The starting design is a 79-residue helical minibinder that lays its second and third helices against ArsD, the arsenical resistance operon trans-acting repressor from the Terrabacteria group. Everything said here about structure and binding comes from computational prediction, not measurement.

Target: MKKMIIYEPAMCCSTGLCGVGVDPELLRISTVLASLKKNGIEVERYNLTNAPHEFIKNVEVNQLISKGVDVLPVIVLDGKVVITKRYPTNDEFISMLNVPRSYLGEKPQPAAKDKVTPKNSGGYGCSGGKCC

Starting design: NRRRRIRRIIRDIMREMRRFMRRLFRRNGARREERSFDRFVDNLEELIDDDPSDETLLRIFNLFLIIFEAFIKKVFKHQ

The two are predicted to dock like this:
Amino acid sequence: MKKMIIYEPAMCCSTGLCGVGVDPELLRISTVLASLKKNGIEVERYNLTNAPHEFIKNVEVNQLISKGVDVLPVIVLDGKVVITKRYPTNDEFISMLNVPRSYLGEKPQPAAKDKVTPKNSGGYGCSGGKCC
Amino acid sequence: NRRRRIRRIIRDIMREMRRFMRRLFRRNGARREERSFDRFVDNLEELIDDDPSDETLLRIFNLFLIIFEAFIKKVFKHQ
Repeated sequence: MKKMIIYEPAMCCSTGLCGVGVDPELLRISTVLASLKKNGIEVERYNLTNAPHEFIKNVEVNQLISKGVDVLPVIVLDGKVVITKRYPTNDEFISMLNVPRSYLGEKPQPAAKDKVTPKNSGGYGCSGGKCC
Repeated sequence: NRRRRIRRIIRDIMREMRRFMRRLFRRNGARREERSFDRFVDNLEELIDDDPSDETLLRIFNLFLIIFEAFIKKVFKHQ
């Protein structure tokens, strides 16, 4: 089974704004990773703030960030760096992980989870009280 | 010995830079950044406590400097 690890920059979000509107790219990644997890595919995420040990332990990643943190995010697949400075596209997730497109939730698979109460199956925007 | 001296010097430098960053965050109301930076430094201090080789110690310090610069840029310039 292929193992993907995403090394991410420090800070709450790539824009530096936490708790206010989400960077669309980070929303896409969070959605894809959640859908992958529901389908039994777990992608590790290491954040510089919470897991600097992992950034020292991986020599290749450590050498890359020595050039500056704007090399992040860095994606490692089976121990090899495959992407720098950006997250994978949905097509790249499919090809690199050898998973069907349905695993990504690219089409709204509304509430494929067994529970969507108290929101409708599309619980977008208003979940967690963020829209108001 | 020499390794202990180098480690102490690095800890002293990191401590002074941490104090500077705390003042900067507080002056600018950057509480989230302060908490994130403090957690990062705490995690690096744990790695230093594990008695790393000179090479690993320098990697730890280099990582600290890289993140130090990134946080300063975040506080003063947001792009």

The binder's helix 2 runs past the target's Thr49, Pro52 and His53. Helix 3 covers the target's Leu48, Ile56, Ile65 and Ser66 and extends to Val69 and Ala10. Each step substitutes binder residues in the baseline, the best design so far.

The first step, Arg32Leu, is expected to leave affinity about the same. The helix 2 arginine only grazes the target's Cys12 and Cys18. Leucine grazes these and Gly19, apparently gaining little nonpolar burial. The baseline stays.

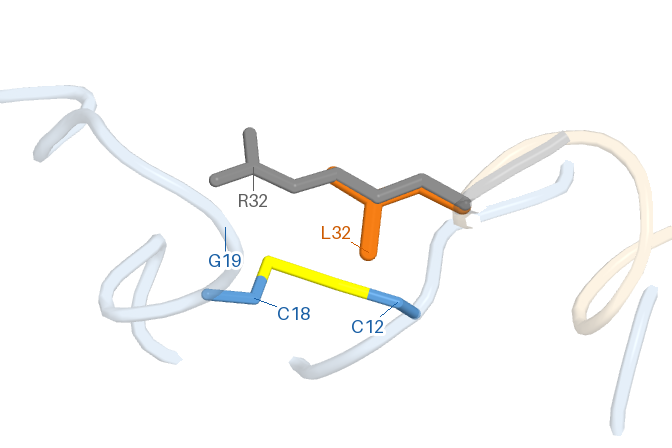
Arg32Leu near the target's Cys12, Cys18 and Gly19, with the old binder overlaid on the new pose, the old side chain gray, the new one orange and target residues blue. The close-ups each come from a single predicted structure, whose polar contacts are dashed; only those that persist from model to model count as bonds in the text.

Ser36Ile with Ile66Val is expected to enhance affinity, and the pair enters the baseline. On helix 2, serine hardly reaches the target's Thr49, whereas isoleucine rests against Ala10, Met11 and Thr49. On helix 3, valine keeps the contact with the target's Ser66 and adds Gly68. The binder's Arg59 also gains a hydrogen bond to the backbone of the target's Ile56. A larger nonpolar side chain at 36 plausibly fills empty space, but neither substitution is tested alone.

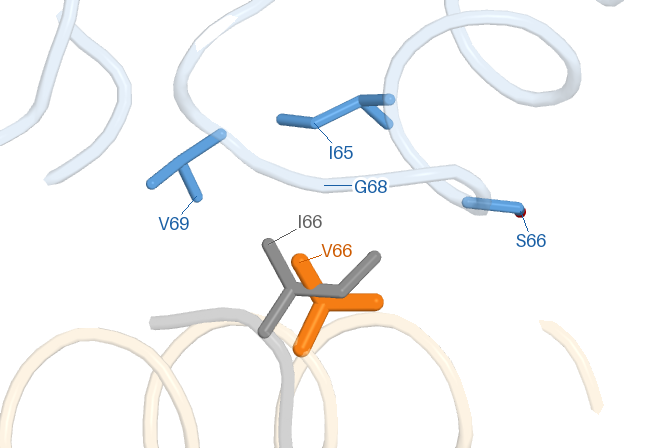
Ile66Val with the target's Ile65, Ser66, Gly68 and Val69.

Next comes Leu63Val, which is expected to reduce affinity. This helix 3 leucine sits among the target's Leu48, Pro52, Ile56 and Ile65, while the shorter valine meets only Phe55 and Ile56. The pose shifts, and although new hydrogen bonds form to the target's Asn62, the binder's Ile36 loses Met11 and Thr49. Leucine's reach into this hydrophobic patch seems to matter, and it is retained.

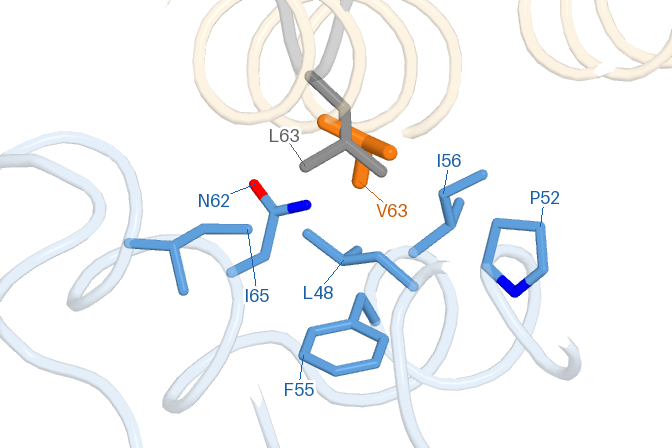
Leu63Val among the target's Leu48, Pro52, Phe55, Ile56, Asn62 and Ile65.

With Thr56Ile, affinity is expected to rise. The helix 3 threonine makes only glancing contact with the target's Ile56, which happens to share its number, and isoleucine settles against it. Exchanging a hydroxyl for an ethyl group keeps the branched shape and probably buries more nonpolar surface. This becomes the baseline.

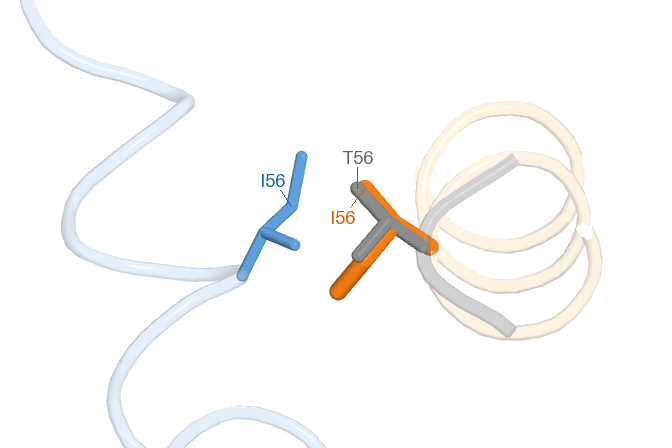
The binder's Thr56Ile beside the target's Ile56.

Phe40His is expected to reduce affinity sharply. From helix 2, the phenyl ring covers the target's Leu48, Thr49 and Pro52. Histidine keeps the first two and hydrogen bonds to Thr49, but loses Pro52, as does the binder's Asn43. The new bond apparently cannot pay for putting a smaller, polar ring on a largely nonpolar surface. Phenylalanine stays.

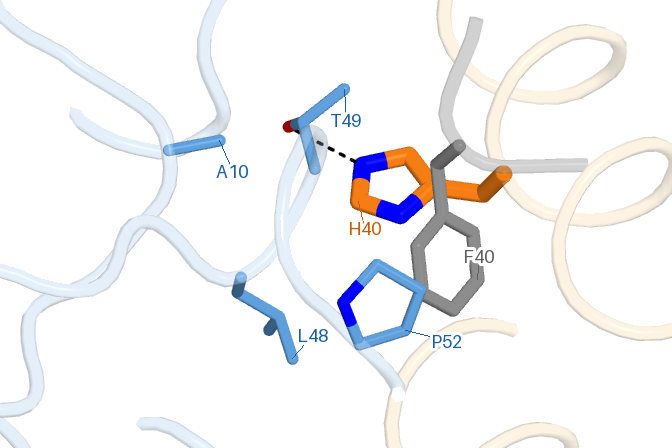
Phe40His with the target's Ala10, Leu48, Thr49 and Pro52.

For Leu44Asp with Leu47Ile, a large reduction in affinity is expected. These helix 2 leucines touch the target's Pro52 and His53, respectively, and the variant cannot be placed reliably, so its contacts are unknown. A charged carboxylate against proline is a likely cost, though the change at 47 may contribute. Both are discarded.

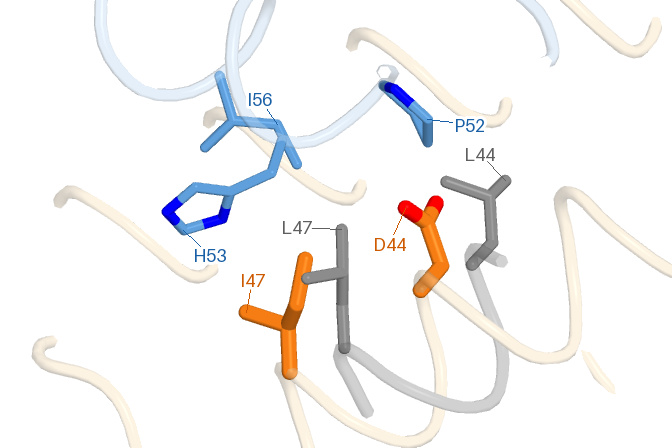
Leu44Asp and Leu47Ile near the target's Pro52, His53 and Ile56.

Leu63Ala is expected to reduce affinity greatly. Where leucine spans the hydrophobic patch, alanine's methyl group just brushes the target's Ile65, and the binder's Val66 loses the target's Ser66 and Gly68. Taken with the valine result, this suggests that the less of the patch position 63 fills, the more is lost. The baseline keeps leucine.

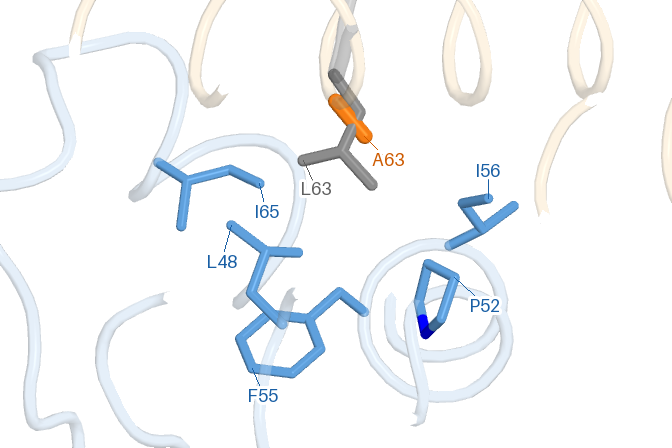
Leu63Ala among the target's Leu48, Pro52, Phe55, Ile56 and Ile65.

The pair Arg39Tyr and Ile67Pro is expected to lower affinity steeply. In the baseline, Arg39 on helix 2 lies against the target's Thr49 and Ile67 on helix 3 against Leu48. The variant's position on the target is uncertain. Proline lacks a backbone amide hydrogen and may disrupt helix 3, but its effect cannot be separated from the tyrosine's. Neither is kept.

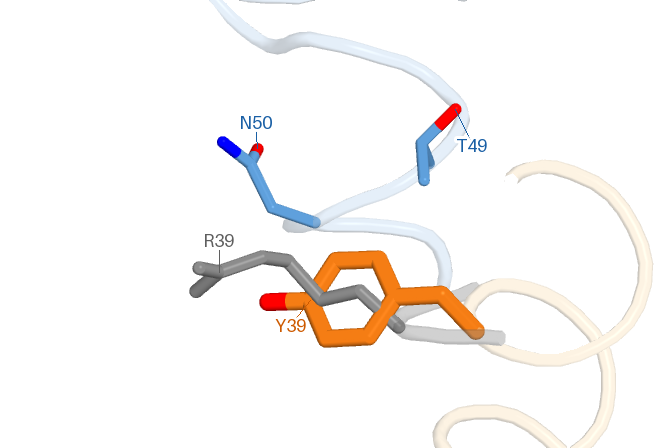
Arg39Tyr beside the target's Thr49 and Asn50.

Leu47Tyr with Ile67Val is expected to enhance affinity greatly, and both carry forward. Leucine at 47 touches only the target's His53, while tyrosine reaches Ile56 too. Valine preserves isoleucine's contact with the target's Leu48, and the binder's Phe71 picks up a contact with Ala10 that the preceding baseline lacks. The broad aromatic ring may extend the buried surface while the smaller valine lets helix 3 seat more closely, but their shares are unresolved.

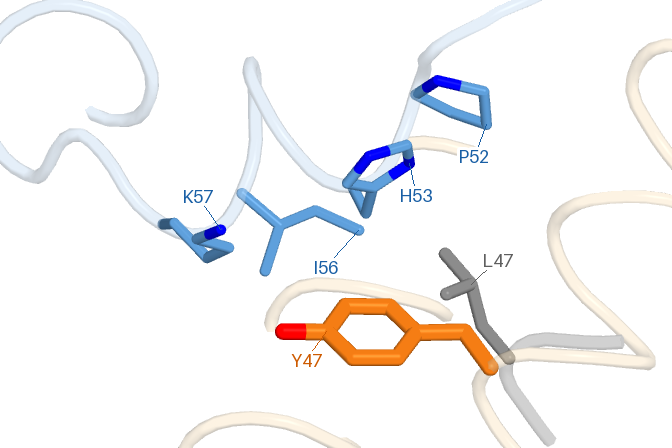
Leu47Tyr with the target's Pro52, His53, Ile56 and Lys57.

Combining Phe40Gln and Asn43Gly is expected to reduce affinity severely. Phe40 covers the target's Leu48, Thr49 and Pro52, and Asn43 touches Pro52 and hydrogen bonds to the Thr49 backbone. No dependable arrangement emerges for the variant. Glutamine is polar, like the histidine tried at 40, and glycine removes the hydrogen-bonding side chain and tends to loosen helices, so either could be responsible. The baseline is unchanged.

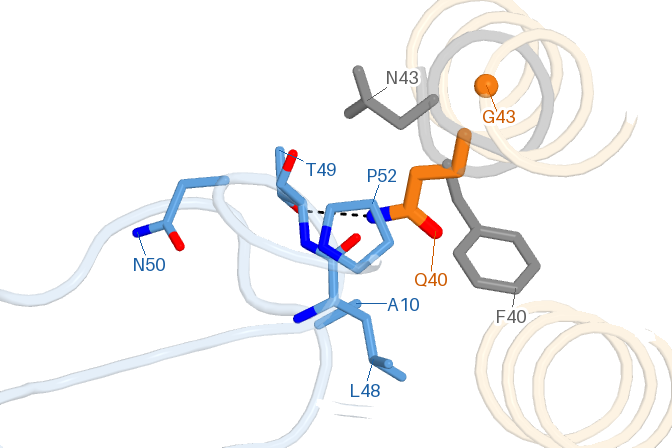
Phe40Gln and Asn43Gly near the target's Ala10, Leu48, Thr49, Asn50 and Pro52.

Little change in affinity is expected from Ile10Val with Asp12Arg. Both lie on helix 1 and make no lasting contact with the target before or after, which probably explains why even a charge reversal is tolerated. They are not adopted.

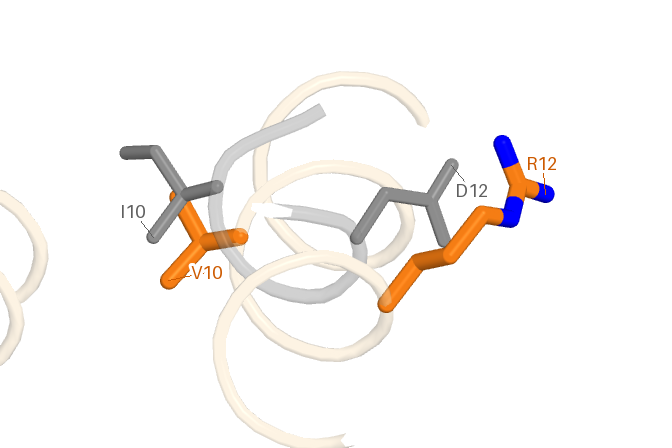
Ile10Val and Asp12Arg, with no target residue close enough to draw.

Ile9Arg with Leu24Phe is expected to leave affinity roughly level. Old and new side chains alike stay clear of the target on helix 1, so the added charge and ring have no evident partner there. The baseline stands.

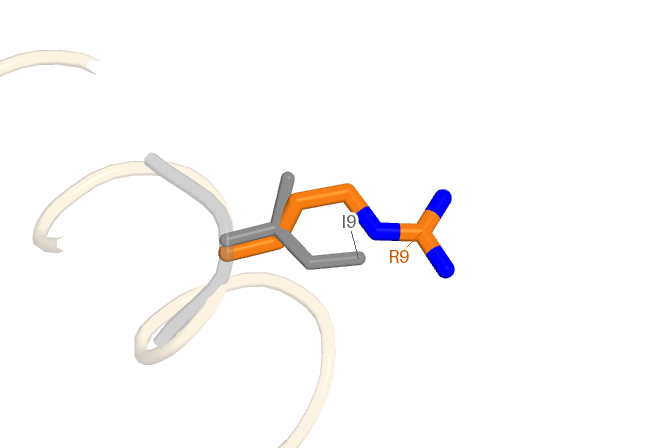
Ile9Arg, with no target residue in range.

After Lys73Arg and His78Gln, affinity is expected to be much as before. The helix 3 lysine has no regular partner on the target, but arginine forms a salt bridge with its Asp70. Loop position 78 stays unengaged either way. The bridge may be too exposed to water to add much, and the pair is dropped.

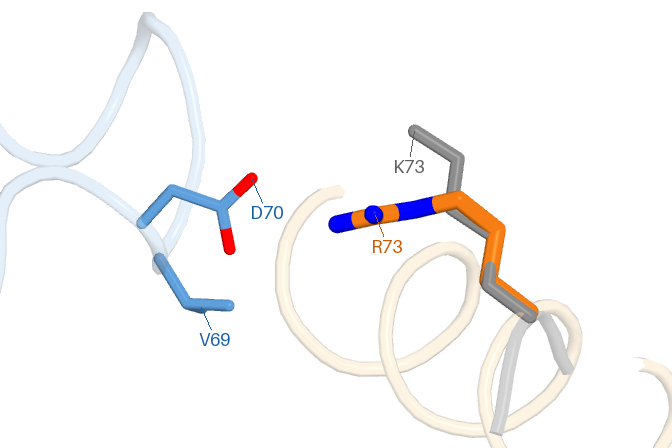
Lys73Arg near the target's Val69 and Asp70.

Val66Thr is expected to have little effect on affinity. Valine touches the target's Ser66 and Gly68, and threonine keeps only Gly68. The two side chains have nearly the same shape, and this fairly polar spot seems to accept a hydroxyl. Valine remains.

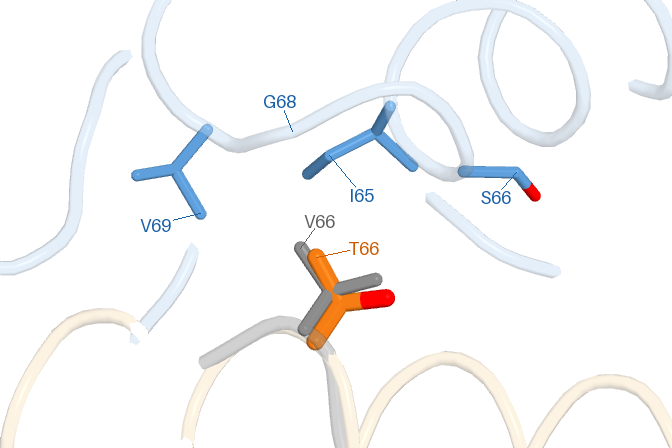
Val66Thr with the target's Ile65, Ser66, Gly68 and Val69.

Leu24Phe returns, now with Gly29Arg, and no clear change in affinity is expected. Neither the helix 1 position nor the loop position engages the target consistently, before or after. Neither substitution is carried forward.

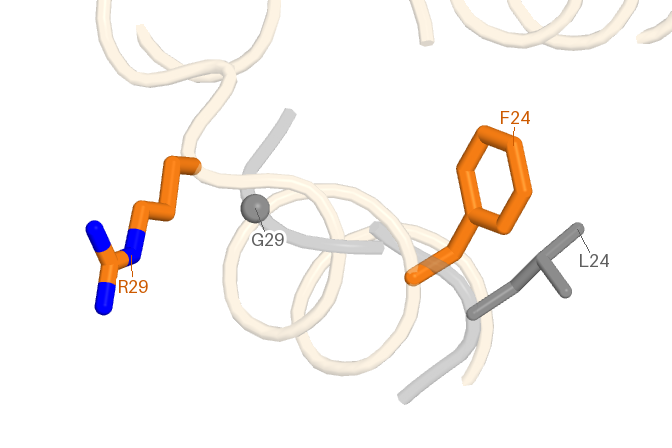
Leu24Phe and Gly29Arg, with no target residue nearby.

Arg32Lys is expected to keep affinity about where it is. In this baseline the arginine hydrogen bonds to the backbone of the target's Met11, while lysine finds no stable contact. That bond appears to be worth little, in keeping with the earlier tolerance of leucine here. Arginine stays.

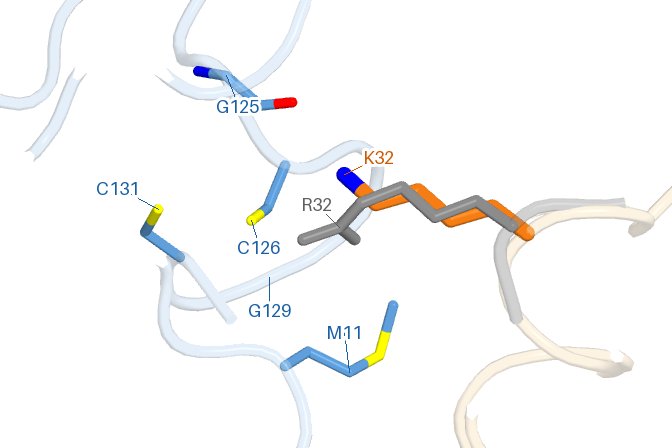
Arg32Lys with the target's Met11, Gly125, Cys126, Gly129 and Cys131.

The best design overall is the baseline set by Leu47Tyr and Ile67Val, which also carries Ser36Ile, Thr56Ile and Ile66Val. Its interface is predicted with confidence, and its affinity is expected to be far higher than the starting design's.

Final design: NRRRRIRRIIRDIMREMRRFMRRLFRRNGARREERIFDRFVDNLEEYIDDDPSDEILLRIFNLFLVVFEAFIKKVFKHQ

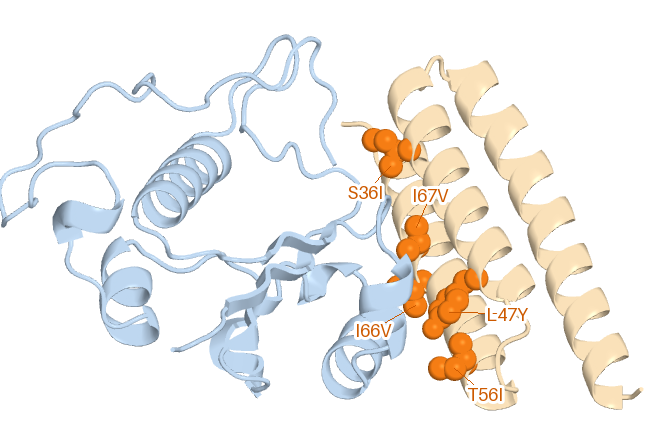
The final complex, with the target pale blue, the binder pale orange and side chains that differ from the start as orange spheres.

The predictions favor a binder that covers the target's Leu48, Pro52, Ile56 and Ile65 with well-fitting nonpolar side chains. The clearest preferences on the binder are a full-length leucine at 63, a nonpolar ring at 40 and isoleucine over threonine at 56. Isoleucine at 36, facing the target's Ala10 and Met11, and tyrosine at 47, facing His53 and Ile56, are also favored, each on evidence shared with a valine substitution at 66 or 67. The binder's Leu44 and Asn43 are sensible to keep, though neither is tested alone.

The predictions disfavor shortening the side chain at 63 or making 40 polar, even for a new hydrogen bond. Less directly, they argue against a negative charge facing the target's Pro52 and against proline or glycine within the contacting helices. The substitutions tried on helix 1, in the loops and at 32 and 73 make little predicted difference, so fit at the hydrophobic center appears to count for more than polar contacts at the rim.